Q: The target is a bacterial N-acetyltransferase domain-containing protein: MIILDTARLRLRTIDTDDAKFYFELVNDPTWLQFIGDKGIRSVEQARAAIIEGPMAMQQRHGHSLYVMERKEDGRALGMCGLIRRDFLPDVDIGYAIRPEHFGRGYTYEAAQAVLELARGPLGIGRVLGITDPGNANSIRLLHKLGLRFQEIKLLPPGERMTNIYAIDFST

The starting minibinder is: RTENEYLYLEIPVPGSDSEDDDILVEGYYKPDGTIYVIVLIPSGWLYVIRNPDGTLEEFAKGLSDEELAEFERIAEEVIEYFLNQ

Predicted structure:
Amino acid sequence: MIILDTARLRLRTIDTDDAKFYFELVNDPTWLQFIGDKGIRSVEQARAAIIEGPMAMQQRHGHSLYVMERKEDGRALGMCGLIRRDFLPDVDIGYAIRPEHFGRGYTYEAAQAVLELARGPLGIGRVLGITDPGNANSIRLLHKLGLRFQEIKLLPPGERMTNIYAIDFST
Amino acid sequence: RTENEYLYLEIPVPGSDSEDDDILVEGYYKPDGTIYVIVLIPSGWLYVIRNPDGTLEEFAKGLSDEELAEFERIAEEVIEYFLNQ
Repeated sequence: MIILDTARLRLRTIDTDDAKFYFELVNDPTWLQFIGDKGIRSVEQARAAIIEGPMAMQQRHGHSLYVMERKEDGRALGMCGLIRRDFLPDVDIGYAIRPEHFGRGYTYEAAQAVLELARGPLGIGRVLGITDPGNANSIRLLHKLGLRFQEIKLLPPGERMTNIYAIDFST
Repeated sequence: RTENEYLYLEIPVPGSDSEDDDILVEGYYKPDGTIYVIVLIPSGWLYVIRNPDGTLEEFAKGLSDEELAEFERIAEEVIEYFLNQ
């Protein structure tokens, strides 16, 4: 289902037909470095992970990670969306893009639209951004989106030292 | 004090044309008097907390002794900047 439209992108719900794309995305070097190893070793495991993760989140909360689909050619570039985590007081914006699509402003374009979805239709007053302290590209992106550094906390799983950013939609 | 103050800098590294190699500096001065500073490069980072009572907490990862000393100087300058406004 199409959720958002931008100049170059269509943000849509993920489904099990995306299993090969999701398998590749979660095993990209940058994903493994900054997000972690989900233990997904096959397309069939990726299919199960889609059902249990982003599809279930959409059903439970009305928002999730969405596929960033390029309008020009229909290619799935990455994912971007709003995540509800038990250990955080507010939803957080999450994003990942395939390495071959870095440096073209796609993630910023998608993330900006996701923040407008949060502010407007979803009525969400505050959005967090969490990232590894060493992930300079993510920090730059969060700053560009208008999120501001709040604190560092040890977060699950594994008690990782994590930077927390936030934006408040005070109107 | 009723408002947060925020500082964000990207410091170019001599001899590099890549923005990915820049030293990223971020500071945040909270209304309760706490100051946070983070200084990072791709290979490592320094995080400093100055508590309202003036005590410092420091966390670092992936930095050489020279990088740590330089990043500590940067963090001190950011703290002084916030305190001298």

A: Every structure and binding verdict here comes from computation rather than experiment.

Q: How would you rate Y6M+Y8Q+L40K as a change to the binder?

A: Harmful, most likely. In the parent sequence, Tyr6 and Tyr8 lie against target His143, Tyr6 also meets target Arg148, and Leu40 covers target Ala136. The variant cannot be placed reliably, so losing those surfaces is only a possible cause, and no single mutation takes the blame.

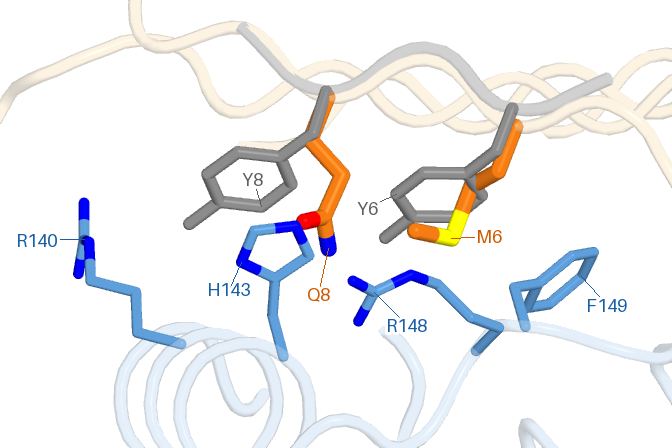
Y6M+Y8Q is laid onto the parent's pose near target Arg140, His143, Arg148 and Phe149, with old side chains gray, new ones orange and target residues blue. Dashes in these pictures mark polar contacts in a single prediction; only those that persist from model to model count as bonds in the text.

Q: Assume Y8F+Y28F+L40Y is introduced. Does binding drop?

A: Yes, it is predicted to drop. Binder Tyr8, beside target His143, and Tyr28, against target Phe149 and Gln150, lose their hydroxyls, while position 40 grows bulkier. Without a dependable pose, the contacts cannot say which matters.

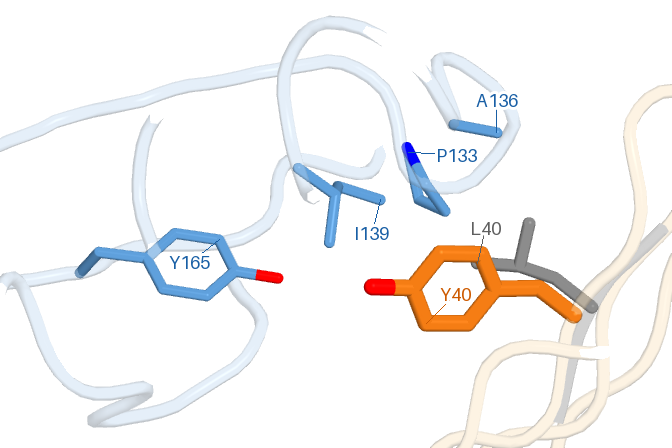
L40Y is shown with target Pro133, Ala136, Ile139 and Tyr165.

Q: How would you describe the impact of E10I?

A: Negligible, most likely. Isoleucine cannot keep binder Glu10's salt bridge to target Arg140, which suggests the bridge is dispensable, although this design's pose is uncertain.

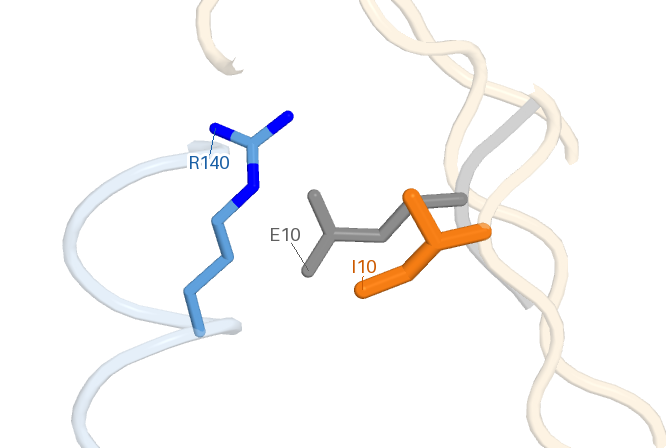
E10I is shown with target Arg140.

Q: Is F59I tolerated without loss of affinity?

A: Yes, with predicted affinity unchanged. Both side chains rest on target Met161 from the binder's fifth strand, so an aromatic ring seems unnecessary there.

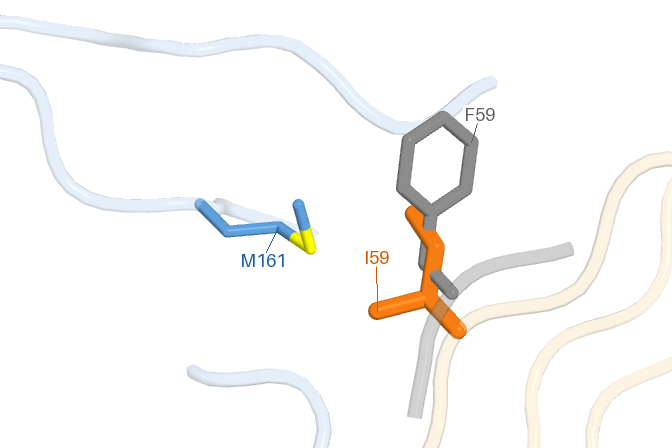
F59I is shown with target Met161.

Q: Should D22W bind worse than the parent sequence?

A: No, it is expected to bind about the same. Like the aspartate, tryptophan in this binder loop only grazes target Arg140. Elsewhere, binder Tyr6 gains contact with target Phe149, while binder Glu19 loses its backbone hydrogen bond to Arg140.

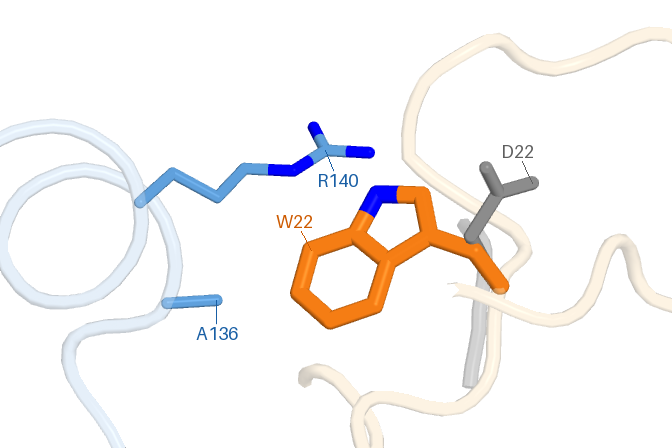
D22W is shown with target Ala136 and Arg140.

Q: Does D22I+Y36R+I38R retain less affinity?

A: No, its modelled affinity is about the same. Binder Ile22 leans on target Arg140, and Arg36 trades target Phe149 for Glu151 and the Gln150 backbone. Binder Arg38 reaches target Phe149 and Ile152 and hydrogen-bonds to Asn163 and the Pro133 backbone. Binder Glu19's backbone bond is lost, but the contacts do not explain why these additions yield nothing. The starting sequence remains the parent.

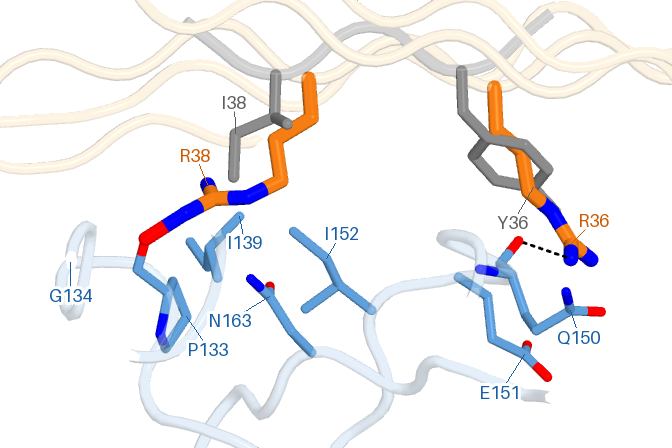
Y36R+I38R is shown with target Pro133, Gln150, Glu151, Ile152 and Asn163.

Q: How do you rate Y6L+E10Q+D20Q?

A: Probably harmful, by prediction. The binder gives up its ring against target His143 and Arg148, its charge paired with target Arg140, and a loop aspartate that hardly reaches the target. No trustworthy pose emerges. Since E10I is tolerated, Tyr6 is a reasonable suspect, but nothing isolates it.

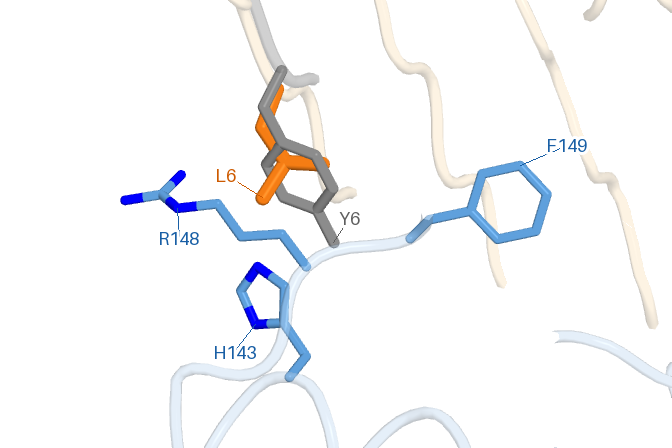
Y6L is shown with target His143, Arg148 and Phe149.

Q: Suppose I38H is introduced. Is binding predicted to drop?

A: No, it is predicted to rise greatly, and this becomes the parent sequence. Ile38, on the binder's third strand, only brushes target Pro133 and Asn163. Histidine hydrogen-bonds to the Pro133 backbone and to Asn163, and nestles against target Pro133, Phe149 and Ile152. Binder Leu40 also picks up target Gly134 and Ile139.

Arg38 makes similar contacts without a net gain. Perhaps a compact ring that can stay neutral is cheaper to bury than a flexible, charged chain, though arginine's companion mutations cloud the comparison.

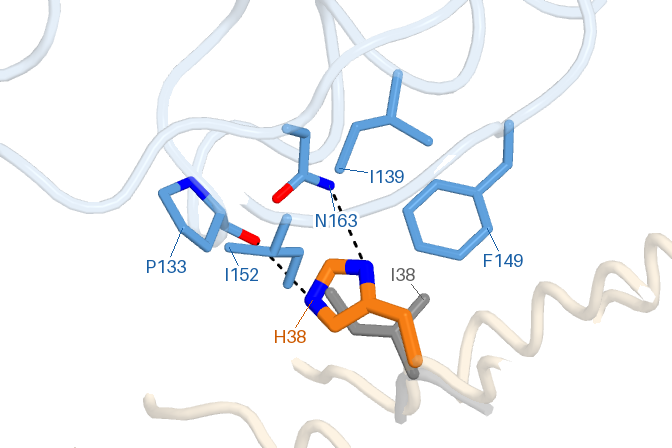
I38H is shown with target Pro133, Ile139, Phe149, Ile152 and Asn163.

Q: What is the impact of L24D?

A: Strongly negative, in the prediction. Leu24, on the binder's second strand, sits against target Ala136 and Arg140. Aspartate forms a salt bridge with Arg140 but leaves Ala136, and binder Leu40 loses target Ile139. A charge pair apparently cannot replace nonpolar cover on this target helix.

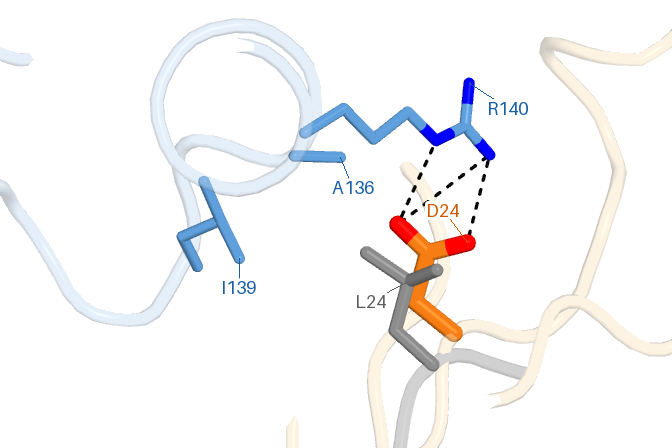
L24D is shown with target Ala136, Ile139 and Arg140.

Q: Is E26D tolerated?

A: Yes, and computed affinity even improves, so it joins His38 in the parent sequence. Binder Glu26, also on the second strand, touches target Phe149 and hydrogen-bonds to Tyr165. Aspartate keeps both and adds packing and a hydrogen bond with target His143, although binder Tyr36 and Tyr47 slip off Phe149. The shorter chain may position its carboxylate better between the two polar partners.

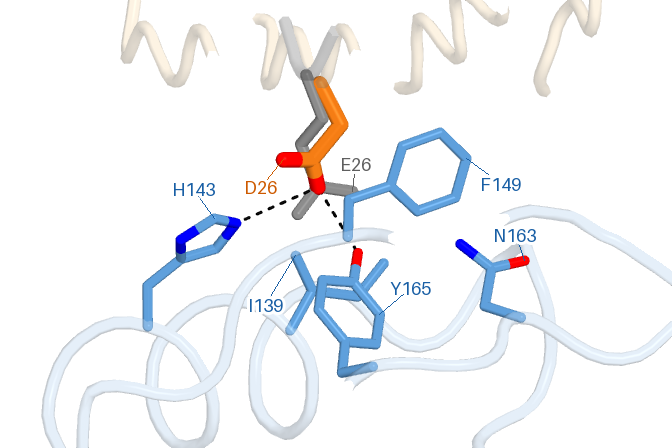
E26D is shown with target His143, Phe149 and Tyr165.

Q: Should F59A bind worse than this parent?

A: Yes, it is expected to bind worse. Binder Ala59 still touches target Met161, but a lone methyl group presumably covers less of it than phenylalanine or isoleucine does.

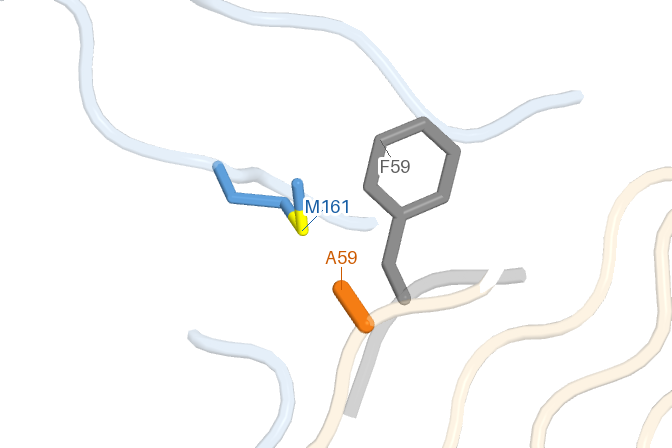
F59A is shown with target Met161.

Q: Does Y28A+Y36A+F71L retain less affinity?

A: No, it is predicted to hold more, and all three mutations enter the parent sequence. Binder Ala28 keeps target Phe149 but releases Gln150, while Ala36 leaves target Glu151 and only skims the surface. Position 71, in the binder's helix, has no steady target contact either way.

Meanwhile binder Asn4 gains a hydrogen bond to Gln150, and binder Tyr6 and Tyr47 settle onto Phe149. Trimming two large rings may let their neighbours fit better, but the credit belongs to the set.

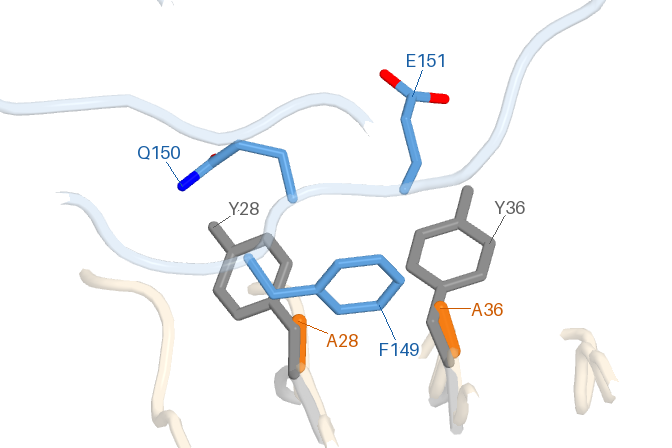
Y28A+Y36A is shown with target Phe149, Gln150 and Glu151.

Q: How would you rate F59N?

A: Neutral, according to the prediction. Binder Asn59 maintains the contact with target Met161. Alongside isoleucine and alanine, this suggests that sufficient size matters more than hydrophobicity, though each has a different parent.

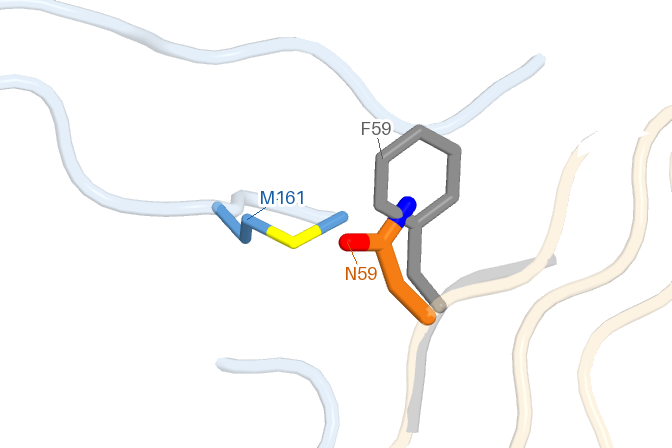
F59N is shown with target Met161.

Q: Assume D22E is introduced. Does binding fall?

A: No, it is predicted to stay level. The longer loop side chain reaches target Arg140 for a salt bridge, but binder Glu10 loses its own, so one pairing seems simply to replace another.

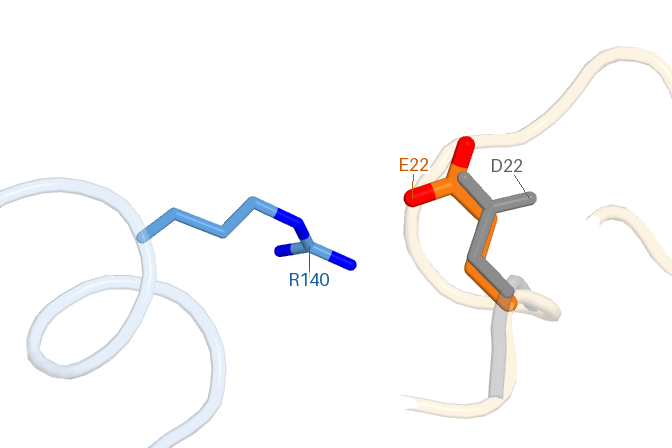
D22E is shown with target Arg140.

Q: How would you describe the impact of L40A?

A: Negligible, as modelled, and the parent sequence stays. Binder Leu40 lies on target Gly134 and Ala136, whereas alanine scarcely reaches target Pro133. Those leucine contacts appear to contribute little here.

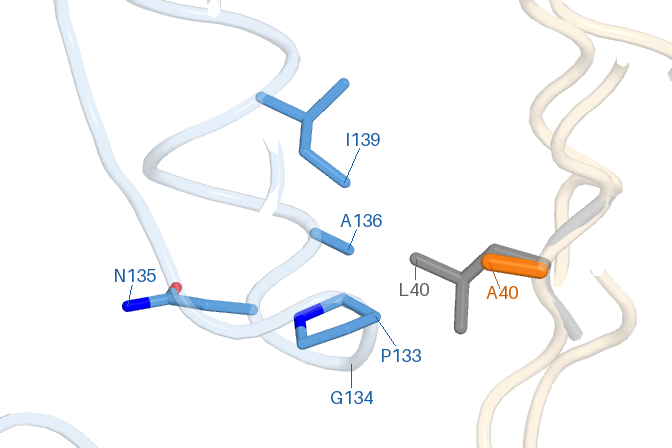
L40A is shown with target Pro133, Gly134, Asn135, Ala136 and Ile139.

Q: Which design ranks best overall?

A: The one carrying I38H+E26D+Y28A+Y36A+F71L, with a confidently modelled interface and far better predicted binding than the start: RTENEYLYLEIPVPGSDSEDDDILVDGAYKPDGTIAVHVLIPSGWLYVIRNPDGTLEEFAKGLSDEELAELERIAEEVIEYFLNQ

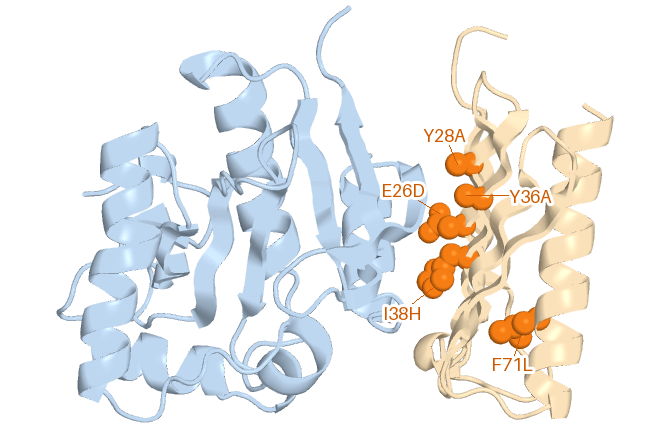
The final complex shows the target in pale blue and the binder in pale orange, with side chains that differ from the start as orange spheres.

Q: What does this target want from a binder?

A: The predictions favor a sheet with compact polar side chains that both pack and hydrogen-bond: above all histidine at binder position 38, facing target Pro133 and Asn163, then aspartate at 26, facing target His143 and Tyr165. They also favor leucine at 24 against the target helix, and something larger than alanine at 59 beside target Met161.

The best design keeps binder Tyr6, Tyr8, Trp45 and Tyr47 as aromatic contacts, though none is varied alone, and alanines at 28 and 36 are favored together with Leu71. The predictions argue against aspartate at 24, alanine at 59, and the combined mutations that replace Tyr6 or Tyr8, and they show no reward for new salt bridges to target Arg140.